User: The target is aegerolysin from Sinimarinibacterium flocculans, and the binder is an antibody Fv. Each chain is numbered sequentially from its first residue.
Target sequence: MSIAGKWNVTIKAPTGPQKTVLELAESSGTITGSQTGNGTSTPISDASFDGSKLVWTNHVTKPLKMKVVFTATVSGDTMEGKCKAGLMGSYSFTATRA
Starting design, heavy and light chains: VH: QVQLQQSGAELMKPGASVKISCKSTGYIFTDYYIEWIKQRPGHGLEWIGEIEPEDGYANYNEKFKGKATFTADTSSNTAYMQLSSLTFEDSAVYYCARLRWENLHNYLDYWGQGTSVTVSS VL: DIVMTQSPSSLSASLGGRVTITCKASQDIDNSLGWYQHRPGKGPRLLIHYSSRLQPGIPSRFSGGGSGRDYSFNISNLEPEDIATYYCLQTDHIATFGGGTKLEIK

Predicted structure:
Amino acid sequence: MSIAGKWNVTIKAPTGPQKTVLELAESSGTITGSQTGNGTSTPISDASFDGSKLVWTNHVTKPLKMKVVFTATVSGDTMEGKCKAGLMGSYSFTATRA
Amino acid sequence: QVQLQQSGAELMKPGASVKISCKSTGYIFTDYYIEWIKQRPGHGLEWIGEIEPEDGYANYNEKFKGKATFTADTSSNTAYMQLSSLTFEDSAVYYCARLRWENLHNYLDYWGQGTSVTVSS
Amino acid sequence: DIVMTQSPSSLSASLGGRVTITCKASQDIDNSLGWYQHRPGKGPRLLIHYSSRLQPGIPSRFSGGGSGRDYSFNISNLEPEDIATYYCLQTDHIATFGGGTKLEIK
């Protein structure tokens, strides 16, 4: 199962749905990519995929600096999961291939 | 044996600033967020905010923005909280705690012993 | 912010007895709740996380449960060392504590 490509991510935040685009690349067992939202693109880090569970980190810089950890279950062309920023809380998200 | 050791009690005057330390031992300091919690007599516990020590990223409870500032020194495994423009309402015991994240939930598995700050004129 | 309503605010019980403390969240928190013990003169101690999971090293006479908005915490076979204030903490949203329950042993 390849996870490479663009994914339309919707985060169910208290302020309403937050839409971002996650672009993933996979090479030699290494996952890299970027996440674009709120007019800003940031590289992801600490990404891993075991065939069903995908984890990555985004160091968001706008509107506020935050380290956000995403954990998802990938099923074909969809992802379902949660993202967390410490004790600021956790929020559900879904993603579909672009 | 994870341990969070906080600095000693502080007696302060209104308008001053104070810096509280939280030294970590027994684990990899940069792997965990450090949380800060306030306890006023009779008011229970309030979450102030947190710092991610490796990158210095901090999140603050809105109630404490402008009051608290977090830093971390990875060479000494020490987190700091500075409280500015002290008032009587800042008199409290302040705790640091380690955030653990497992299986999509968070908890504070180890706490410091507390630092008492007394603001009086 | 999620309001955690903790009950009772205080209670007194006999050695060897049993107590129940509850926390009700203003909305569903998906079991993201911990229970903490704060003995006088010491830092707080984690007892239970994820509503019912006992922290290693904590005696099994402490237990927790619940789901959704409604959570409970029990201490059986009360001992003198259990004199403390107990707090719930939810972490599903921006972290908030319950108001605390002061336990005394008579």
């Amino acid at each position: 199962m390849s996870i490479a490509g663009k994914w339309n991510v919707t985060i169910k935040a208290p302020t309403g749905p937050q839409k971002t685009v996650l672009e993933l690349a996979e090479s030699s067992g290494t996952i890299t990519g970027s996440q674009t939202g709120n007019g800003t693109s940031t590289p992801i880090s600490d990404a891993s995929f075991d065939g069903s569970k995908l984890v990555w980190t985004n160091h968001v810089t706008k509107p506020l600096k935050m380290k956000v950890v995403f954990t998802a279950t990938v099923s074909g062309d969809t992802m379902e999961g949660k993202c967390k920023a410490g004790l600021m809380g956790s929020y559900s998200f879904t993603a579909t291939r672009a | 044996q994870v341990q969070l050791q906080q600095s000693g009690a502080e007696l302060m005057k209104p308008g001053a600033s104070v810096k509280i330390s939280c030294k970590s031992t027994g684990y990899i300091f940069t792997d965990y967020y450090i949380e800060w919690i306030k306890q006023r007599p009779g008011h229970g516990l309030e979450w102030i905010g947190e710092i991610e020590p490796e990158d210095g990223y901090a999140n603050y409870n809105e109630k404490f923005k402008g009051k608290a500032t977090f830093t971390a020194d990875t060479s000494s495994n020490t987190a700091y909280m500075q409280l500015s423009s002290l008032t009587f309402e800042d008199s409290a015991v302040y705790y640091c705690a380690r955030l653990r994240w497992e299986n999509l939930h968070n908890y504070l598995d180890y706490w410091g012993q507390g630092t008492s700050v007394t603001v009086s004129s | 912010d999620i309001v955690m309503t903790q009950s009772p605010s205080s209670l007194s019980a006999s050695l060897g007895g049993r107590v129940t403390i509850t926390c009700k969240a203003s909305q569903d928190i998906d079991n993201s709740l911990g229970w903490y013990q704060h003995r006088p003169g010491k830092g707080p101690r984690l007892l239970i996380h994820y509503s019912s999971r006992l922290q290693p090293g904590i005696p099994s006479r402490f237990s927790g449960g619940g789901s959704g908005r409604d959570y409970s915490f029990n201490i059986s076979n009360l001992e003198p060392e259990d004199i403390a204030t107990y707090y719930c903490l939810q972490t599903d949203h921006i972290a908030t504590f319950g108001g605390g329950t002061k336990l005394e042993i008579k």
No measured affinities support anything said here about structure or binding; all of it is computed. The first trial is light I94T, in CDR-L3. Is the antibody predicted to bind the target better with it?

Advisor: No, about the same, as modelled. Light Ile94 packs on the target's Met88 and pairs with it backbone to backbone. Thr94 keeps that pairing and swaps the packing for a side-chain H-bond to the Met88 backbone. Elsewhere, heavy Tyr33 loses its H-bond to the backbone of target Lys67. A polar contact probably makes up for the lost greasy one. The starting design remains the reference.

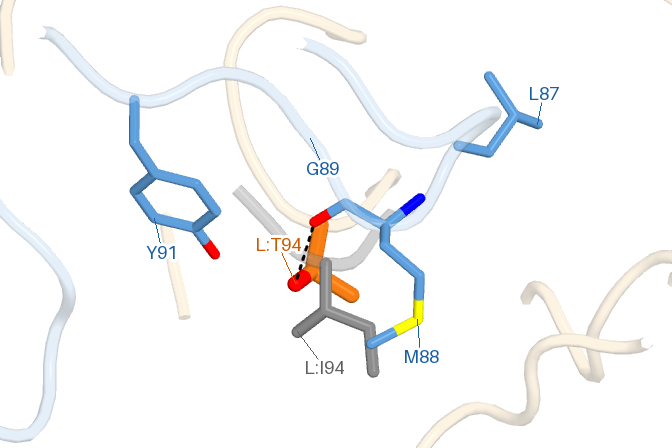
Light I94T, with the old side chain in gray, the new one in orange and target residues Leu87, Met88, Gly89 and Tyr91 in blue. Each close-up shows one of several predicted models, with close polar atoms joined by dashes; the text counts only contacts that most of the models share.

User: The next trial joins two heavy-chain changes, E50N + L104S, in CDR-H2 and CDR-H3. Does predicted binding survive them intact?

Advisor: No, it is predicted to weaken. In the reference, heavy Glu50 packs on target Gly86 and Leu87, and its side chain H-bonds to the Leu87 backbone. Heavy Leu104 packs on target Thr71 and Lys84, and its backbone H-bonds to Lys84. The model can't place the variant reliably, so no replacement contacts can be read. Both new side chains are smaller, and Ser104 is also polar, which may cost packing. The trial can't say which change matters more. The reference stays as it is.

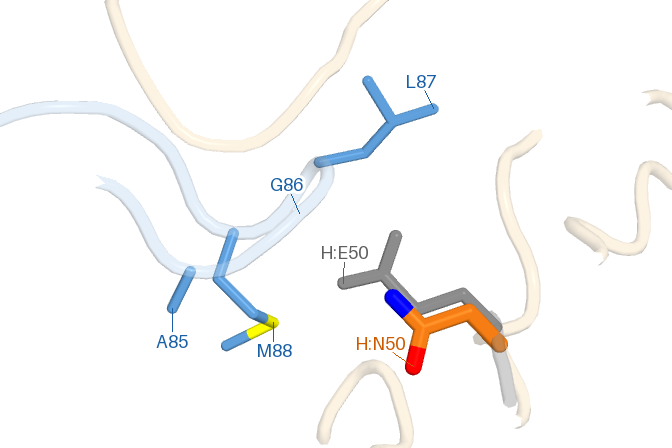
Heavy E50N, laid onto the earlier design's pose, with target residues Ala85, Gly86, Leu87 and Met88.

User: Heavy Y33D, in CDR-H1: keep or toss, going by predicted binding?

Advisor: Either; binding is predicted to be about the same. Heavy Tyr33 packs on target Gly86 and H-bonds to the backbone of Lys67. Asp33 gives up both and forms a salt bridge with Lys67 instead. Heavy Glu52 also gains an H-bond to target His59, while heavy Glu50 stops packing on Leu87. An acid facing a lysine is a sound charge match, which plausibly offsets the lost aromatic contact. With no predicted gain, Tyr33 stays in the reference.

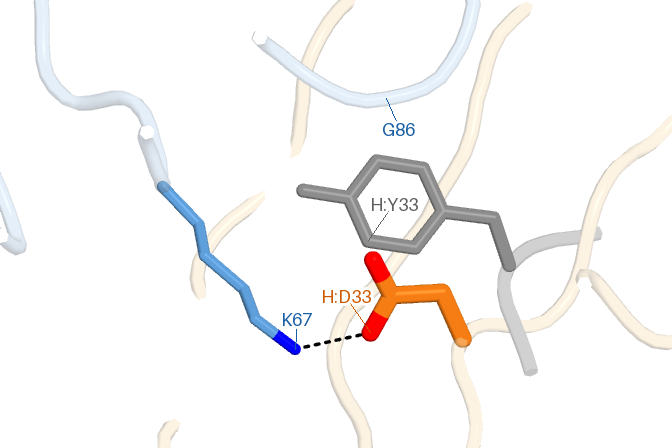
Heavy Y33D, with target residues Lys67 and Gly86.

User: What is the predicted effect on binding of light D92N, in CDR-L3?

Advisor: Neutral. Light Asp92 meets target Ser90 through its backbone, in a mutual backbone pairing plus a further backbone H-bond. Asn92 keeps the pairing but loses the further bond, and its side chain makes no listed contact. Heavy Tyr33 also loses its H-bond to the Lys67 backbone. The surviving pairing may be what holds this spot steady. Asp92 stays in the reference.

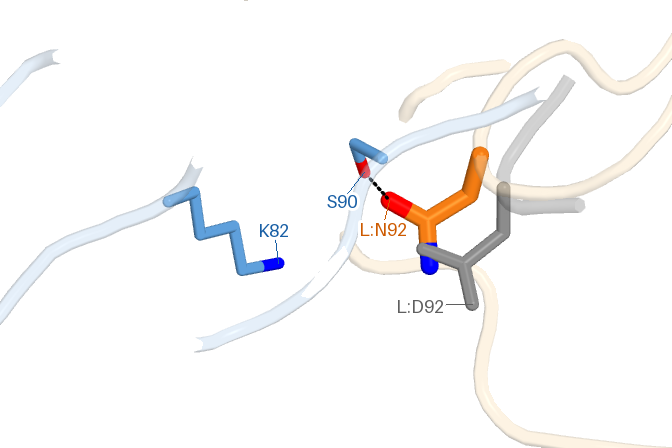
Light D92N, with target residues Lys82 and Ser90.

User: Next come heavy E50I + L99N, in CDR-H2 and CDR-H3. Is the antibody predicted to bind better with this pair?

Advisor: No, far worse, according to the model. Heavy Glu50 and heavy Leu99 both pack on target Gly86 and Leu87, and Glu50 adds its H-bond to the Leu87 backbone. The variant has no trustworthy modelled pose. Ile50 can't form a side-chain H-bond, and Asn99 puts a polar group where a greasy one sat, so both swaps look mismatched. Their shares of the loss can't be separated. The reference is unchanged.

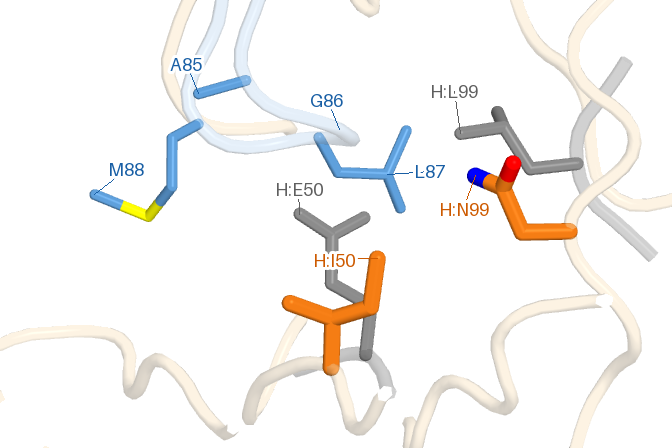
Heavy E50I + L99N, with target residues Ala85, Gly86, Leu87 and Met88.

User: Does predicted binding survive heavy E50F + light A95Y intact, with one change in CDR-H2 and the other in CDR-L3?

Advisor: No, it is predicted to weaken severely. Heavy Glu50 has the Gly86 and Leu87 contacts already described. Light Ala95 packs on target Leu87 and pairs with it backbone to backbone. Here too the variant's placement is too uncertain to read. Two large aromatic rings replace smaller side chains around Leu87, so crowding is a reasonable guess, though the trial doesn't show which ring does the harm. Neither change is kept.

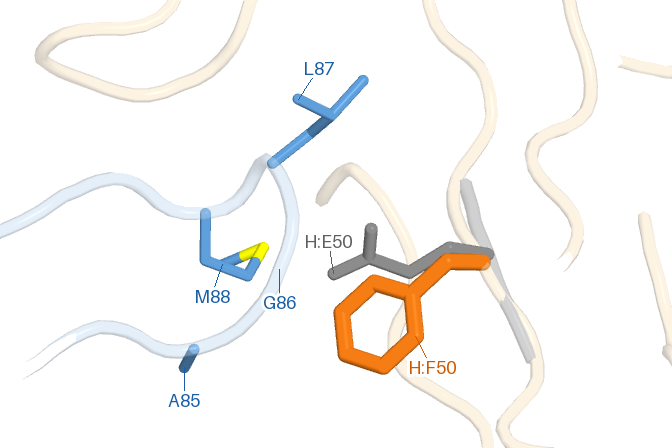
Heavy E50F, laid onto the earlier design's pose, with target residues Ala85, Gly86, Leu87 and Met88.

User: Light D92Q returns to CDR-L3. Keep or toss, on predicted binding?

Advisor: Keep; binding is predicted to improve. Gln92 retains the backbone pairing with target Ser90, and its side chain adds an H-bond to the Ser90 backbone. Asn92 has the same amide group but makes no such bond, so the extra length of Gln probably matters.

The heavy chain shifts its contacts too. Asp55 trades an H-bond with target His59 for a salt bridge with Lys67. Tyr57 stops packing on His59 and gains an H-bond to the Lys67 backbone, while Tyr33 loses its own. Trp101 now packs on Lys82. Gln92 is carried forward in the new reference.

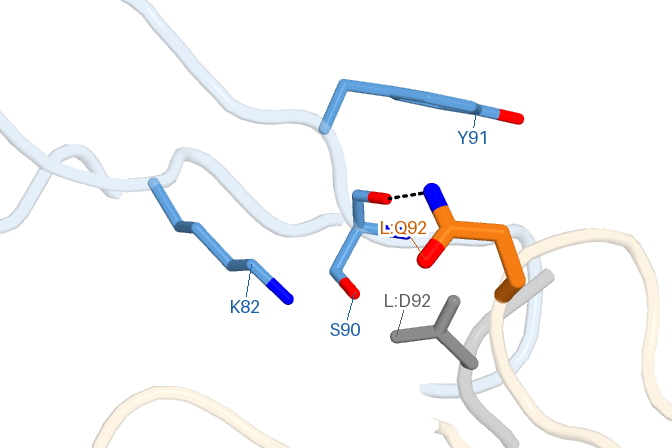
Light D92Q, with target residues Lys82, Ser90 and Tyr91.

User: Now light H93M + I94W, side by side in CDR-L3. What is the predicted effect on binding?

Advisor: Negative, and strongly so. In the reference, light His93 packs on target Pro14 and H-bonds to Tyr91, while light Ile94 packs on Met88 and pairs with its backbone. The modelled variant doesn't settle into a dependable position. Met93 can't replace a side-chain H-bond, and Trp94 is much bulkier than Ile, so either could contribute. The trial doesn't separate them. The reference keeps His93 and Ile94.

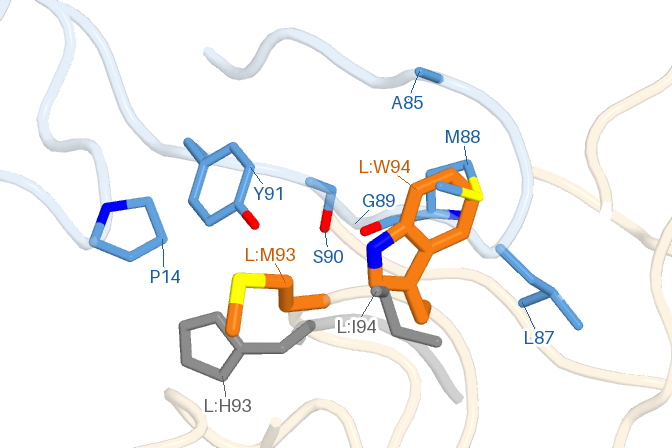
Light H93M + I94W, laid onto the earlier design's pose, with target residues Pro14, Ala85, Leu87, Met88, Gly89, Ser90 and Tyr91.

User: Is the antibody predicted to bind better with heavy N106L, in CDR-H3?

Advisor: No, worse, by prediction. Heavy Asn106 packs on target Leu87 and its side chain H-bonds to the Gly86 backbone. Leu106 still packs on Leu87, but the H-bond is gone. Nearby, heavy Trp101 loses its packing on Lys82 and Ser90, and heavy Leu104 loses its packing on Thr71. A greasy side chain can't satisfy the exposed backbone as Asn does, which probably explains part of the drop. Asn106 stays.

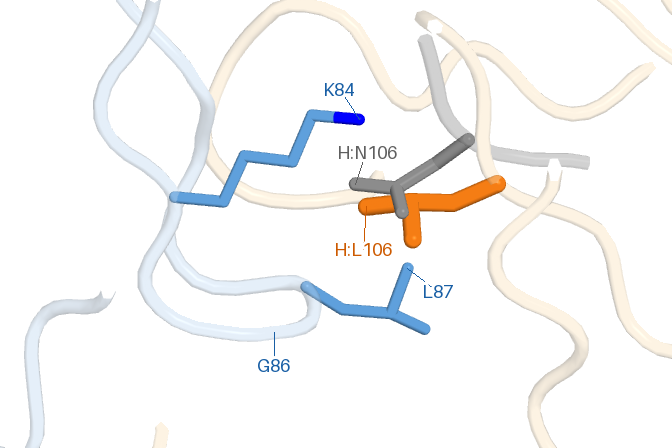
Heavy N106L, with target residues Lys84, Gly86 and Leu87.

User: Does predicted binding survive heavy Y57N, in CDR-H2, intact?

Advisor: No, it is predicted to weaken severely. Heavy Tyr57 packs on target Met66 and Lys67 and H-bonds to the Lys67 backbone. With Asn57, the model finds no pose it can stand behind. Asn is polar but much smaller and has no ring, so it probably can't cover the same surface. Tyr57 stays in the reference.

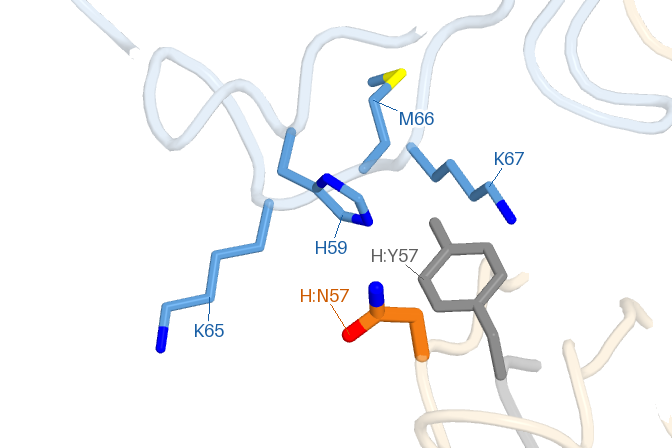
Heavy Y57N, with target residues His59, Lys65, Met66 and Lys67.

User: Light A95F, in CDR-L3, as a single change: keep or toss, on predicted binding?

Advisor: Toss; binding is predicted to be far worse. Light Ala95 makes a compact contact with target Leu87, packing on it and pairing backbone to backbone. No reliable arrangement emerges for Phe95. The likely problem is size, with a large ring going where a methyl group fits. This time the light-chain change stands alone, so the loss belongs to it. Ala95 is retained.

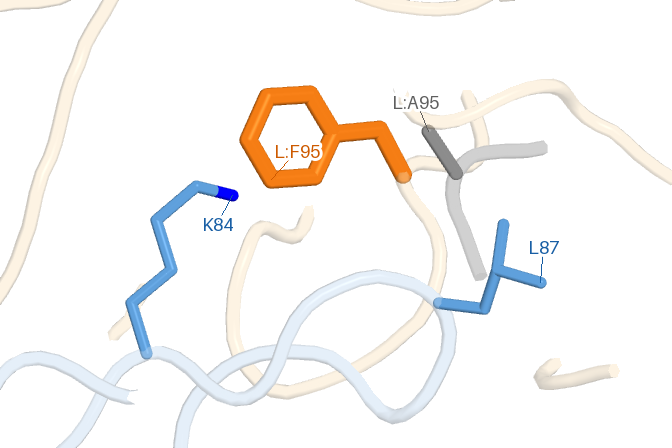
Light A95F, with target residues Lys84 and Leu87.

User: The next trial pairs heavy N59G + W101D, in CDR-H2 and CDR-H3. What is the predicted effect on binding?

Advisor: Positive. Heavy Asn59 packs on target Met88, whereas Gly59 makes only marginal contact with Lys65. Heavy Trp101 packs on Lys82, Lys84 and Ser90, and Asp101 replaces all that with a salt bridge to Lys84.

Around it, the backbone of heavy Glu102 gains an H-bond to Lys84, and heavy Asn106 gains one to the same lysine. In exchange, heavy Leu104 no longer packs on Thr71 or Lys82, nor Asn106 on Leu87. Pairing an acid with Lys84 is a plausible source of the gain, but the two changes aren't tested apart. Both go into the new reference.

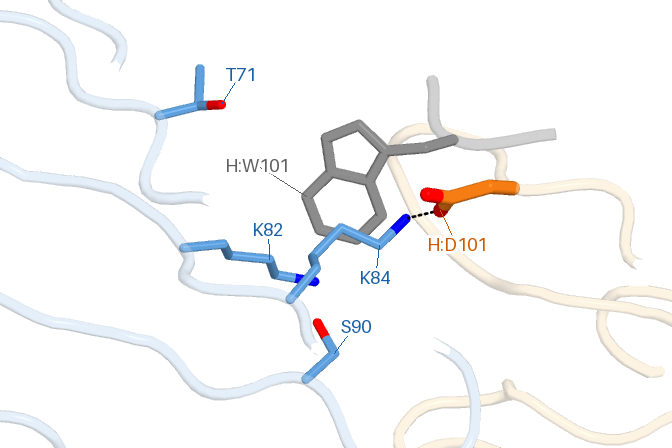
Heavy W101D, with target residues Thr71, Lys82, Lys84 and Ser90.

User: Heavy E52D keeps the charge in CDR-H2 but shortens the side chain. Is the antibody predicted to bind better with it?

Advisor: Yes, better, as computed. Heavy Glu52 packs on target Lys67 and forms a salt bridge with it. Asp52 keeps the salt bridge without the packing, and light His93 gains an H-bond to target Tyr91. The retained charge pairing fits the site, but these contacts don't clearly explain why the shorter acid should do better. Asp52 is carried forward in the new reference.

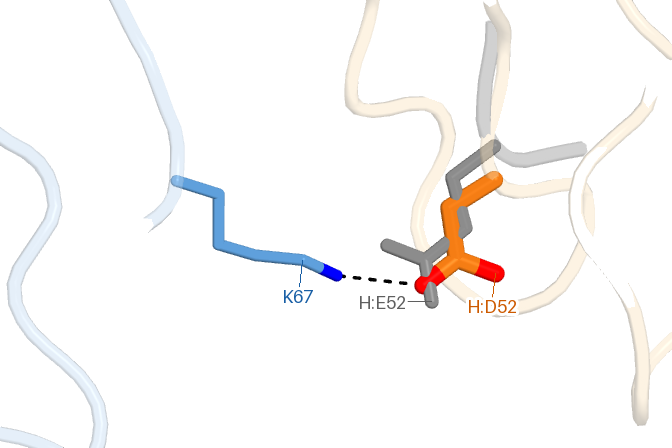
Heavy E52D, with target residue Lys67.

User: Does predicted binding survive light T91N, in CDR-L3, intact?

Advisor: No, it is predicted to weaken. Light Thr91 packs on target Leu87, and so does Asn91. Heavy Leu108 even gains packing on Leu87. The contact list therefore doesn't account for the drop, though Asn's greater polarity may suit a greasy neighbor less well. Thr91 stays.

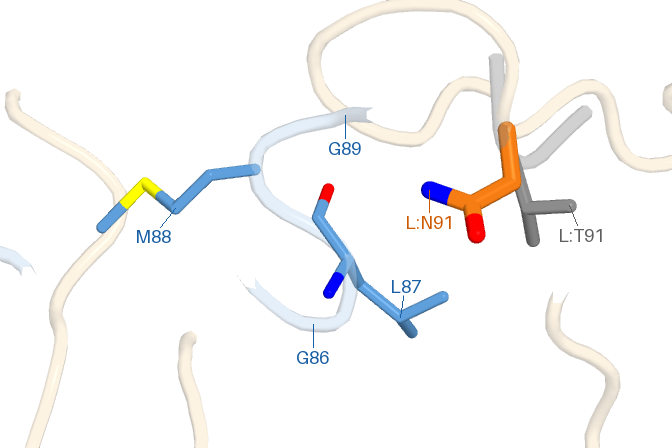
Light T91N, with target residues Gly86, Leu87, Met88 and Gly89.

User: Heavy L108F, in CDR-H3: keep or toss, on predicted binding?

Advisor: Toss; binding is predicted to be far worse. Heavy Leu108 only grazes target Leu87, while Phe108 packs on it fully. Heavy Glu50 also gains packing on Leu87, heavy Tyr57 on Lys65, and heavy Tyr33 an H-bond to the Lys67 backbone.

The cost falls at Lys67. Heavy Asp55 loses its salt bridge there, and Tyr57 loses both its packing and its backbone H-bond. The larger ring may shift the heavy chain enough to trade good contacts for poorer ones. Leu108 stays in the reference.

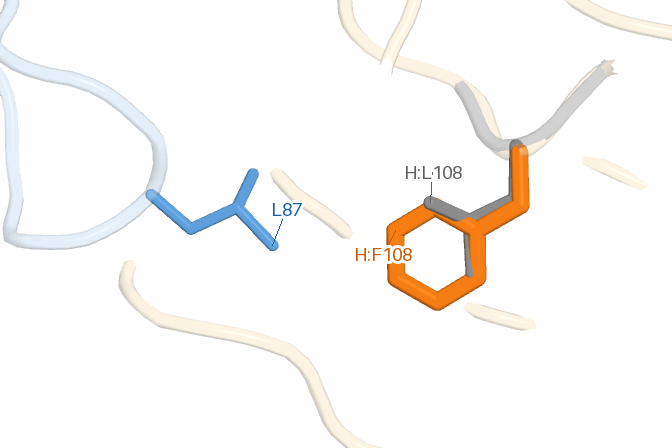
Heavy L108F, with the old binder laid onto the new pose and target residue Leu87.

User: Next is heavy E35K + Y57R, in CDR-H1 and CDR-H2. What is the predicted effect on binding?

Advisor: Negative, by a wide margin. Heavy Glu35 packs on target Leu87, and heavy Tyr57 packs on Met66 and Lys67 while H-bonding to the Lys67 backbone. The variant can't be positioned with any confidence. Both changes add positive charge to a binder facing a lysine-rich surface, so repulsion is a likely factor, but the trial doesn't divide the blame. The reference keeps Glu35 and Tyr57.

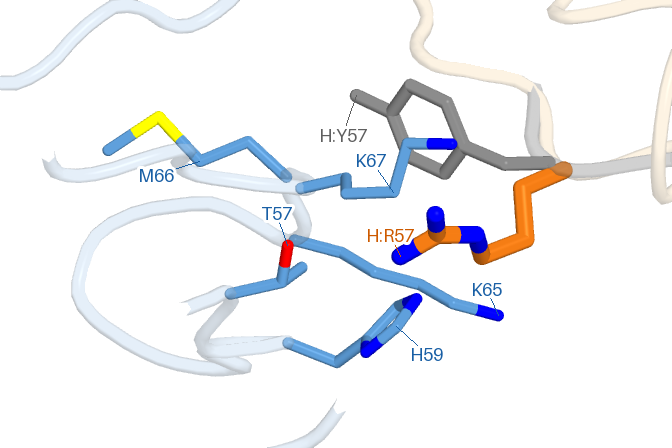
Heavy Y57R, laid onto the earlier design's pose, with target residues Thr57, His59, Lys65, Met66 and Lys67.

User: Back in CDR-L3, is the antibody predicted to bind better with light I94L?

Advisor: No, about the same, on the model's reading. Leu94 does what Ile94 does, packing on target Met88 and pairing with its backbone. The one listed loss is heavy Leu99's packing on Gly86. The two side chains are equal in size and equally greasy, so a near tie is unsurprising. Ile94 stays.

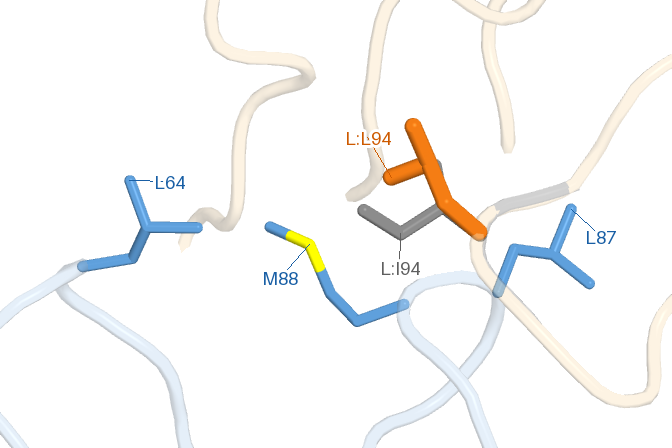
Light I94L, with target residues Leu64, Leu87 and Met88.

User: And light T91I, also in CDR-L3: does predicted binding survive it intact?

Advisor: No, it is predicted to weaken. Ile91 still packs on target Leu87, as Thr91 does, but the backbone of heavy Glu102 loses its H-bond to Lys84. That loss may contribute, although the contacts at position 91 itself explain nothing. Thr91 stays, and the reference doesn't change.

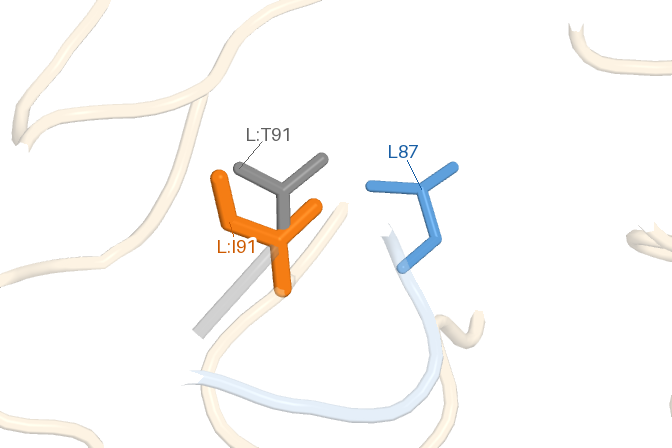
Light T91I, with target residue Leu87.

User: Which design is best overall, then?

Advisor: It is the reference set by heavy E52D, which also carries light D92Q and heavy N59G + W101D. It is predicted to bind far better than the starting design.
Final design, heavy and light chains: VH: QVQLQQSGAELMKPGASVKISCKSTGYIFTDYYIEWIKQRPGHGLEWIGEIDPEDGYAGYNEKFKGKATFTADTSSNTAYMQLSSLTFEDSAVYYCARLRDENLHNYLDYWGQGTSVTVSS VL: DIVMTQSPSSLSASLGGRVTITCKASQDIDNSLGWYQHRPGKGPRLLIHYSSRLQPGIPSRFSGGGSGRDYSFNISNLEPEDIATYYCLQTQHIATFGGGTKLEIK

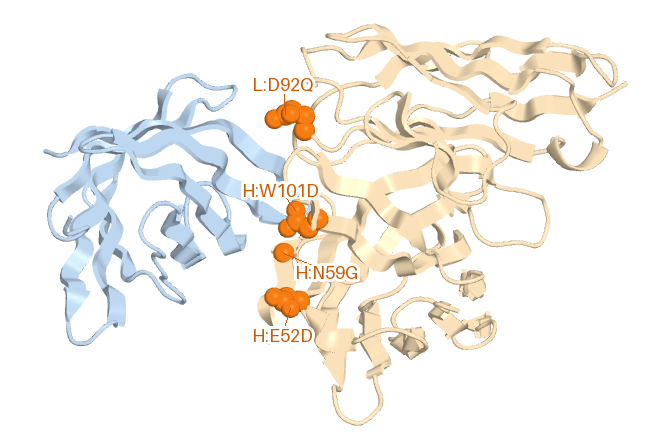
The whole final complex, with the target in pale blue, the binder in pale orange and the side chains that differ from the start as orange spheres.

User: What does this target want from a binder?

Advisor: The predictions favor acids facing its lysines. Heavy Asp52 and Asp55 pair with Lys67, and heavy Asp101 with Lys84, though Asp101 arrived together with Gly59. Added positive charge looks risky, but it was tried only as a pair, at heavy 35 and 57.

Heavy 57 favors Tyr, which covers Met66 and Lys67; Asn alone is predicted to be far worse. Heavy 33 is more forgiving, with Tyr and Asp about equal.

Around Leu87 and Met88, the predictions favor a close fit. Light 95 wants small Ala, not Phe, and heavy 108 wants Leu, not Phe. Light 94 accepts Ile, Leu or Thr; Trp was tried only alongside H93M. Light 91 favors Thr over both Asn and Ile, for reasons the contacts leave open.

Exposed backbone on the target rewards side chains that can H-bond to it. Heavy 106 favors Asn over Leu at Gly86, and light 92 favors Gln, whose reach to Ser90 neither Asp nor Asn matches. Heavy Glu50 also bonds to the Leu87 backbone and is best left alone, with some doubt, since every replacement there came with a second change.